# Side-chain changes in a nanobody against a mycobacterial nitroreductase family protein

The starting design was a nanobody (VHH) set against a deazaflavin-dependent nitroreductase family protein from an unclassified Mycobacterium, with CDR3 supplying most of the contacts. All structures were modelled, and every effect on binding was computed rather than measured. Residues are numbered sequentially along each chain, not by an antibody scheme.

Target sequence: MNADCDTGSGVDGQYVPSQSEWVRTQVADYEASGGVAGAPLKGRPVVILTSVGAKSGKVRKNPVMRIVDGDRYVAVASAGESLTNPSRYANLVAHPTVRLQDGASVPVFQAREVSGKEKRYYWTVAERFWPHFPEYRRLAGGRDIPIMVLEPIALTHAGATVGEQT

Starting design: QVQLVESGGGSVQAGGSLRLSCAASGVTLSDYSMGWFRQAPGKQREFVAAINRNGDRTYYADSVKGRFTITRDNAKNTMYLQMDSLKPEDTAVYYCNALRMYDGYPIEEYWGQGTQVTVSS

The binder's CDR3 lay across the target's W22, V23, V64, M65 and W130, with salt bridges to target R44 and R88. CDR2 rested on the target helix carrying E135, R138 and L139, framework residues met target H132 and E135, and CDR1 hydrogen-bonded to target E81. Each mutant below was made from the best design so far and compared with it; all changes were in the binder.

## L99D

L99, in CDR3, rested against target W130. L99D made predicted binding far weaker and was dropped. The mutant could not be placed reliably on the target, plausibly because burying a carboxylate in this nonpolar spot was costly.

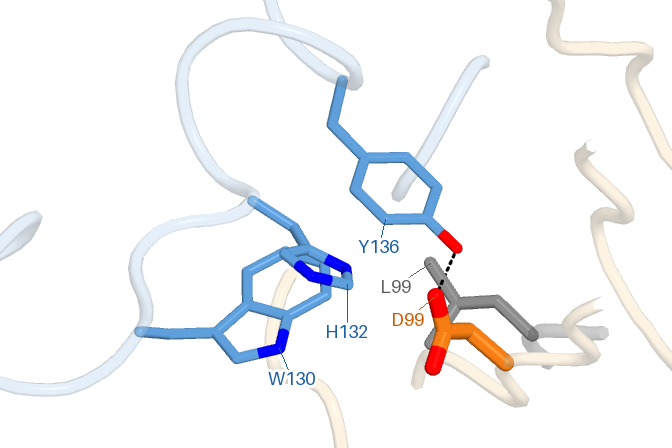
L99D beside target W130, H132 and Y136, with the old side chain gray, the new one orange and target residues blue, as in all close-ups. These views use one predicted model apiece and draw its polar contacts as dashes; a bond that most other predictions lack is treated as absent in the text.

## S33N+Y105I

S33, in CDR1, hydrogen-bonded to target E81, while Y105, in CDR3, touched target V64 and M65. With both changes in place, predicted binding fell, and neither was kept. The model gave no trustworthy arrangement, and the loss could not be assigned to either change.

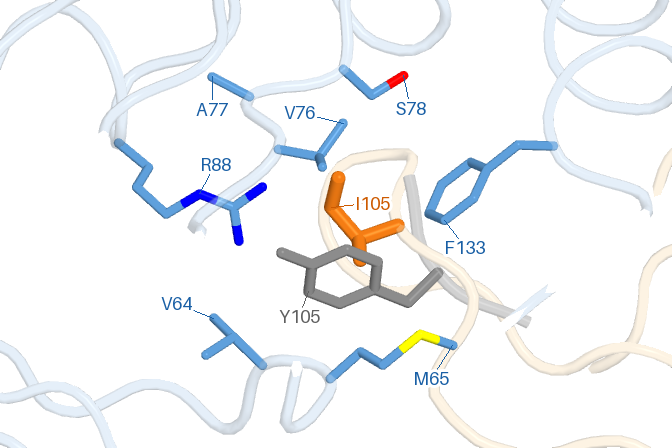
Y105I among target V64, M65, S78 and R88.

## N97Y

N97, at the base of CDR3, had no lasting contact with the target. N97Y sent predicted binding sharply upward and was carried forward. The tyrosine reached target L139 and the binder shifted: its F37 moved from target H132 to E135 and L139, and its F47 from E135 to R138, while S33 lost its bond to target E81. The ring probably filled an empty space against the helix.

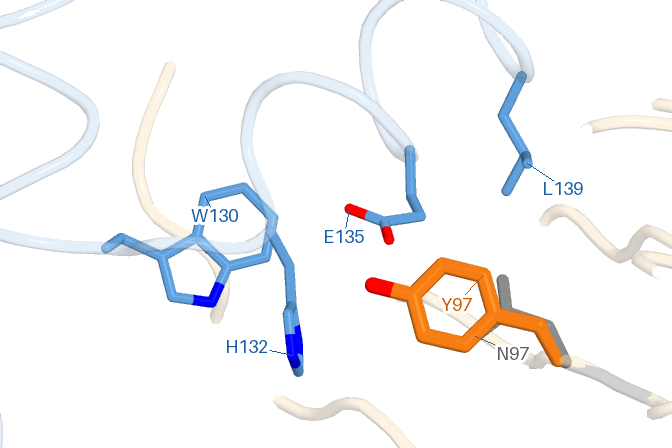
N97Y near target W130, H132, E135 and L139, with the old binder laid onto the new pose.

## A50I+Y97V

A50, in CDR2, and Y97 both touched target L139. The binder bearing A50I+Y97V was predicted to fall far short of the best design so far, which stood. I50 still met L139, but V97 had no persistent partner, and binder F37 and F47 slid back to their starting contacts. Lost reach at 97, crowding at 50, or both could have been responsible.

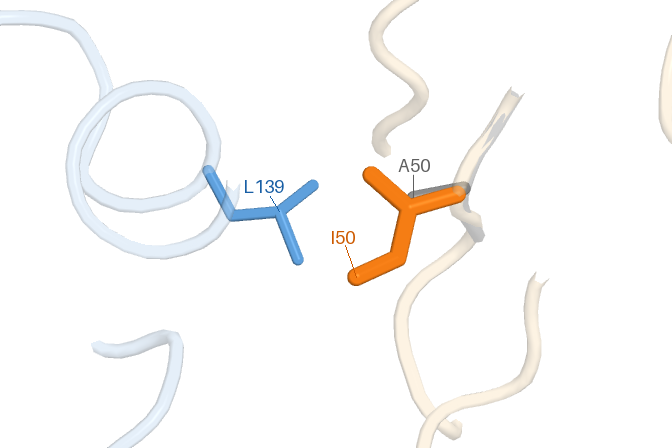
A50I beside target L139, with the old binder laid onto the new pose.

## E109D

E109, in CDR3, formed a salt bridge with target R44 and both touched and hydrogen-bonded to target W130 and H132. For the E109D mutant, predicted binding was about the same, and the change was not adopted. Aspartate kept the salt bridge and the W130 contact but lost the hydrogen bonds, and binder E108 lost its salt bridge to target K42. The lost interactions apparently contributed little on balance.

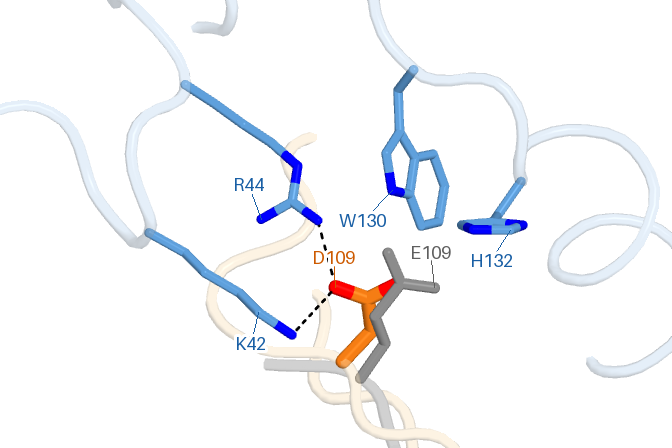
E109D with target K42, R44, W130 and H132.

## Y102D

Y102, in CDR3, lay against target W22 and V23 and hydrogen-bonded to target N62. Y102D weakened predicted binding and was set aside. Only the W22 contact remained, and a charged group was probably a poor partner for that broad indole ring.

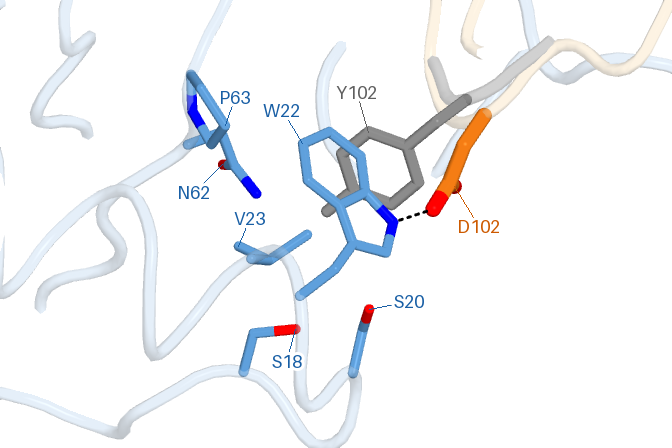
Y102D near target W22, V23, N62 and P63.

## Y105L+E109D

Y105 now hydrogen-bonded to the backbone of target L41 and R44 and touched both, along with V46, V64 and M65; E109 still engaged target R44, W130 and H132. With Y105L+E109D in place, predicted binding rose, and both were carried forward. L105 nestled among target L41, V46, P63 and M65, while D109 kept the salt bridge and W130 contact. Since E109D alone had been neutral, the gain probably came from leucine fitting this hydrophobic patch.

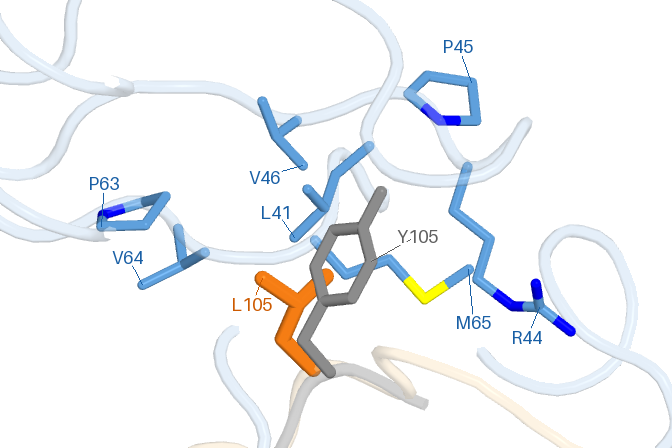
Y105L among target L41, R44, V46, P63, V64 and M65.

## Y59F+D109Y

Y59, in CDR2, touched target A140 and G141, and D109 paired with target R44 and leaned on W130. Together, Y59F+D109Y drove predicted binding steeply downward and were discarded. No dependable complex emerged. The mutant lacked both a hydroxyl at 59 and a negative charge at 109, and their effects could not be separated.

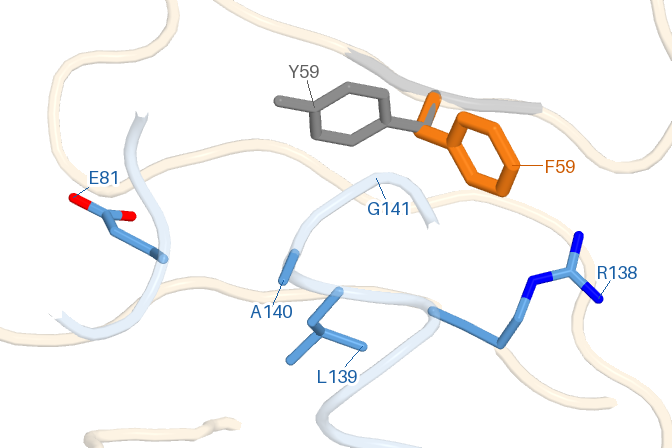
Y59F near target R138, L139, A140 and G141, with the mutant laid onto the earlier design's pose.

## L99W

L99 by now sat between target W130, Y136 and L139. The binder bearing L99W underperformed the best design so far in the prediction and was not kept. Tryptophan touched W130 and L139 but lost Y136, and the binder shifted, returning its F37 and F47 to their starting partners. The larger ring was probably too bulky for this seat.

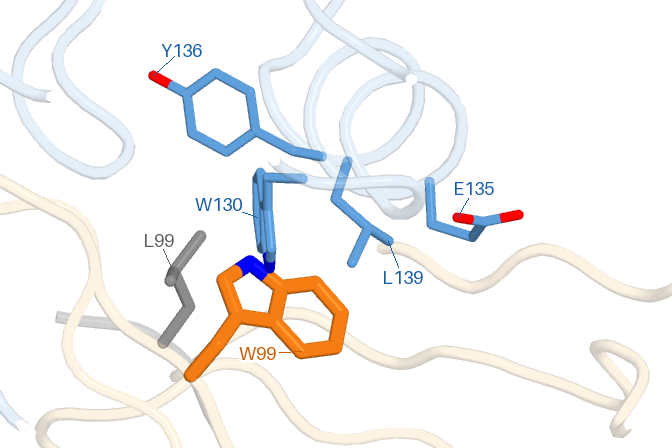
L99W with target W130, E135, Y136 and L139.

## Y102L

Y102 touched target W22, V23 and P63 and hydrogen-bonded to target N62. The Y102L mutant was predicted to bind better, and the change was carried forward. Leucine contacted only W22, as aspartate had, but with a nonpolar surface. Neighbouring binder D103 left target R88 to touch V23 and hydrogen-bond to S20, suggesting that a compact hydrophobic residue let the loop settle more favourably.

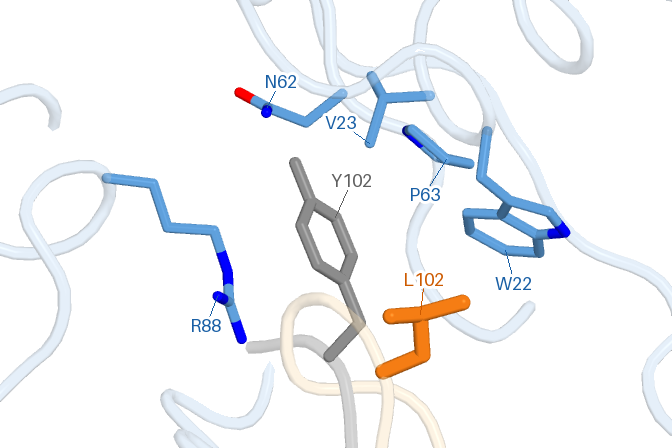
Y102L near target W22, V23, N62, P63 and R88.

## G104S

G104, in CDR3, made a backbone hydrogen bond to target S78. G104S made predicted binding much weaker and was rejected. Serine bonded to target R88 instead, and binder I107 lost target W22. The loop may have needed glycine's small size or backbone freedom to approach S78.

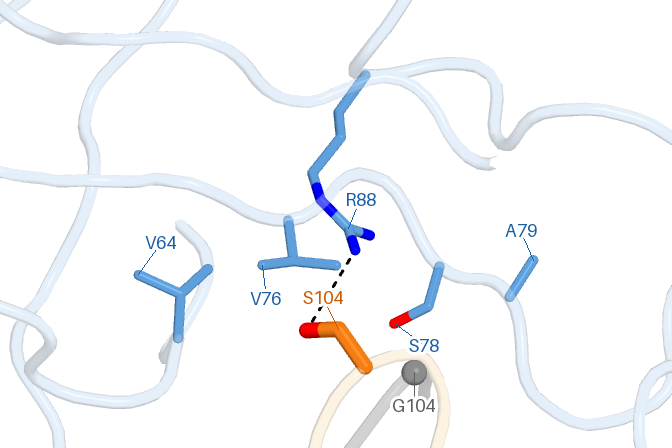
G104S near target V64, S78, A79 and R88.

## A50R

A50 rested against target L139. With A50R in place, predicted binding fell a long way, so alanine stayed. Arginine formed a salt bridge with target E81 and hydrogen bonds to the backbone of E81 and L139, but the binder shifted, and its N52 and R53 lost contacts with E81. The long side chain seemingly disrupted more than it added.

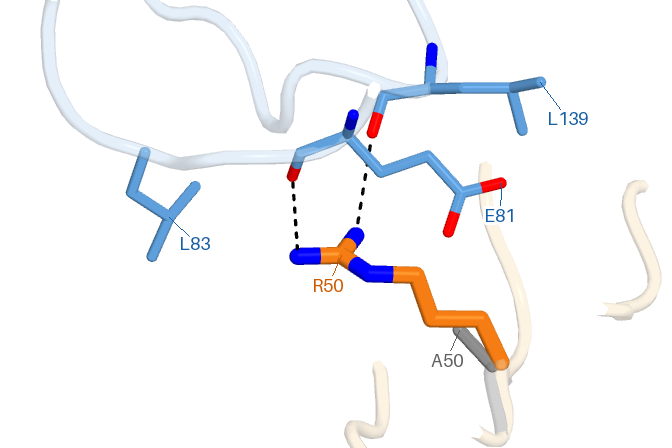
A50R with target E81, L83 and L139, with the old binder laid onto the new pose.

## L102F

L102 touched target W22. For L102F, the predicted direction was sharply downward, and leucine was retained. Phenylalanine reached both W22 and V23, yet binder D103 abandoned target S20 and V23 for R88. This resembled the arrangement with tyrosine, suggesting that an aromatic ring here held the loop in a less favourable position.

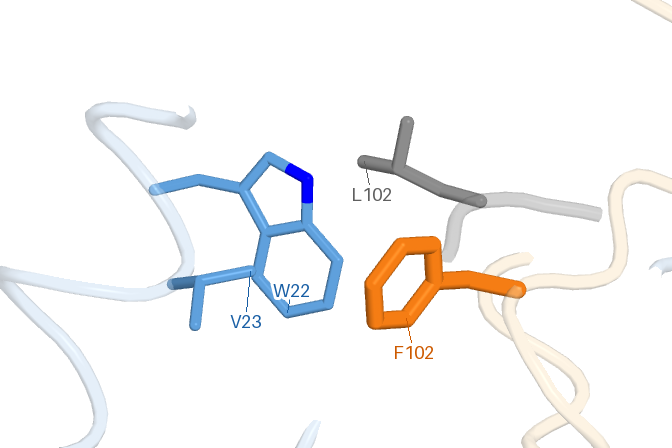
L102F beside target W22 and V23.

## Y97V+L102F

Y97 lay against target E135 and L139, and L102 against target W22. The binder bearing Y97V+L102F was predicted to perform far below the best design so far and was dropped. V97 kept only L139, F102 added target V23, and binder S33 and R53 lost hydrogen bonds to target E81. L102F alone had already caused a large predicted loss, so valine's share remained unclear.

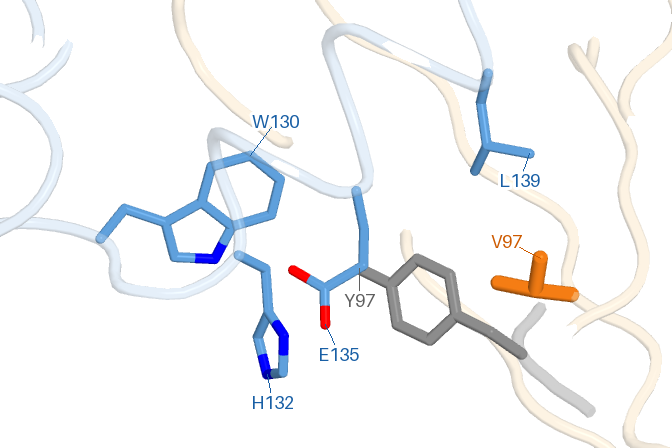
Y97V near target W130, H132, E135 and L139.

## N52Y

N52, in CDR2, sat against target E81. The N52Y mutant was predicted to bind far worse and went no further. Tyrosine only grazed target E81 and S82, while binder R57 lost its bond to the E81 backbone and Y97 lost target E135. The ring probably could not fit where asparagine had.

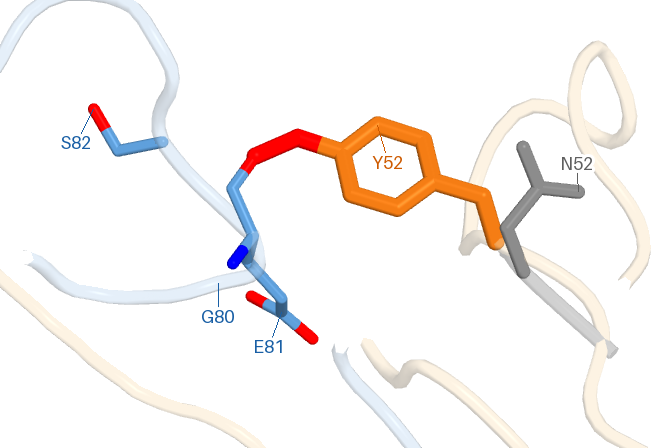
N52Y beside target G80, E81 and S82.

## Y59I

Y59 now touched target G141. Y59I weakened predicted binding greatly and was not adopted. Isoleucine still met G141, and the only contact lost was between binder S33 and target L139. These small differences did not explain so large a drop.

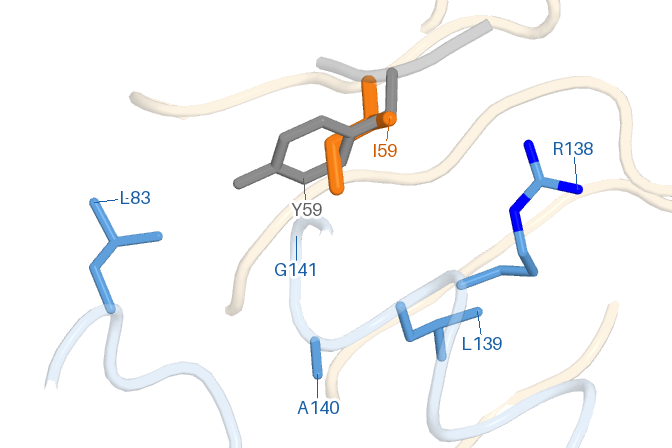
Y59I near target L83, R138, L139, A140 and G141.

## L99S

L99 was lodged among target W130, Y136 and L139. With L99S in place, predicted binding fell steeply, and leucine stayed. Serine merely brushed Y136 and L139, and binder D103 and G104 lost their hydrogen bonds to target S20 and S78. A small polar residue probably left the hydrophobic space unfilled and the loop less well anchored.

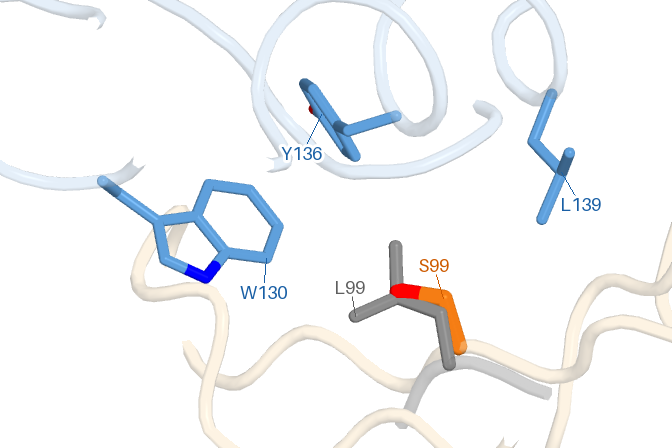
L99S with target W130, Y136 and L139.

## Y97H

Y97 spanned target E135 and L139. Y97H turned predicted binding sharply downward and was discarded. Histidine instead touched and hydrogen-bonded to target Y136, while binder F37 traded target E135 for H132 and S33 lost packing against target E81 and L139. The smaller, more polar ring apparently could not replace tyrosine against the helix.

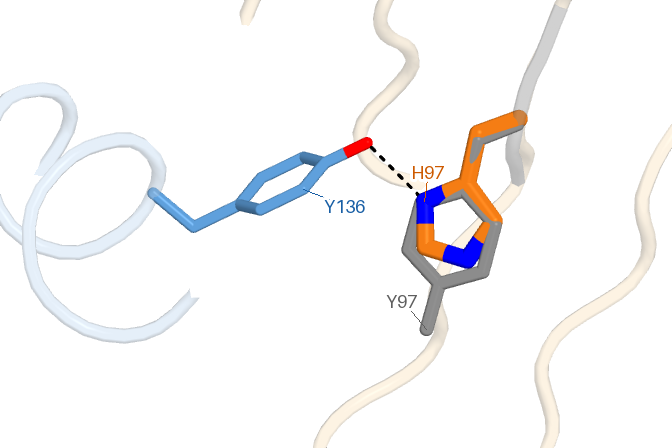
Y97H beside target Y136, with the old binder laid onto the new pose.

## The best design and what the target favours

The best design overall carried N97Y+Y102L+Y105L+E109D. It was predicted to bind far better than the starting design, with a confidently modelled interface.

Final design: QVQLVESGGGSVQAGGSLRLSCAASGVTLSDYSMGWFRQAPGKQREFVAAINRNGDRTYYADSVKGRFTITRDNAKNTMYLQMDSLKPEDTAVYYCYALRMLDGLPIEDYWGQGTQVTVSS

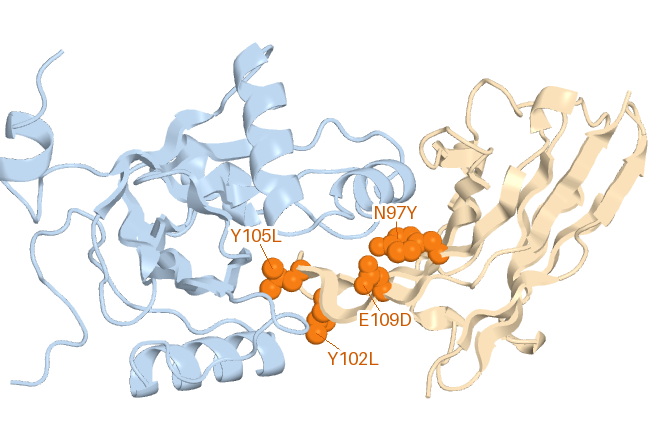
The whole final complex, with the target pale blue, the binder pale orange and side chains that differ from the start as orange spheres.

The predictions favoured well-fitted nonpolar contact on two parts of the target. Around target W130, E135, Y136 and L139, binder position 97 did best with tyrosine, and position 99 with leucine rather than a charged, small or bulkier residue. Around target W22, L41, P63 and M65, leucine was preferred at binder positions 102 and 105; at 102, both aromatic rings and aspartate fared worse.

The predictions also favoured keeping binder G104 against target S78, Y59 beside target G141, and the small A50 and N52 near target L139 and E81, a residue held by binder S33, R53 and R57. Either acidic residue served at binder position 109, although its salt bridge to target R44 was not among the final contacts. The changes to avoid were those that crowded snug positions, stripped nonpolar surface from 97 or 99, or bought a new polar bond by displacing existing contacts.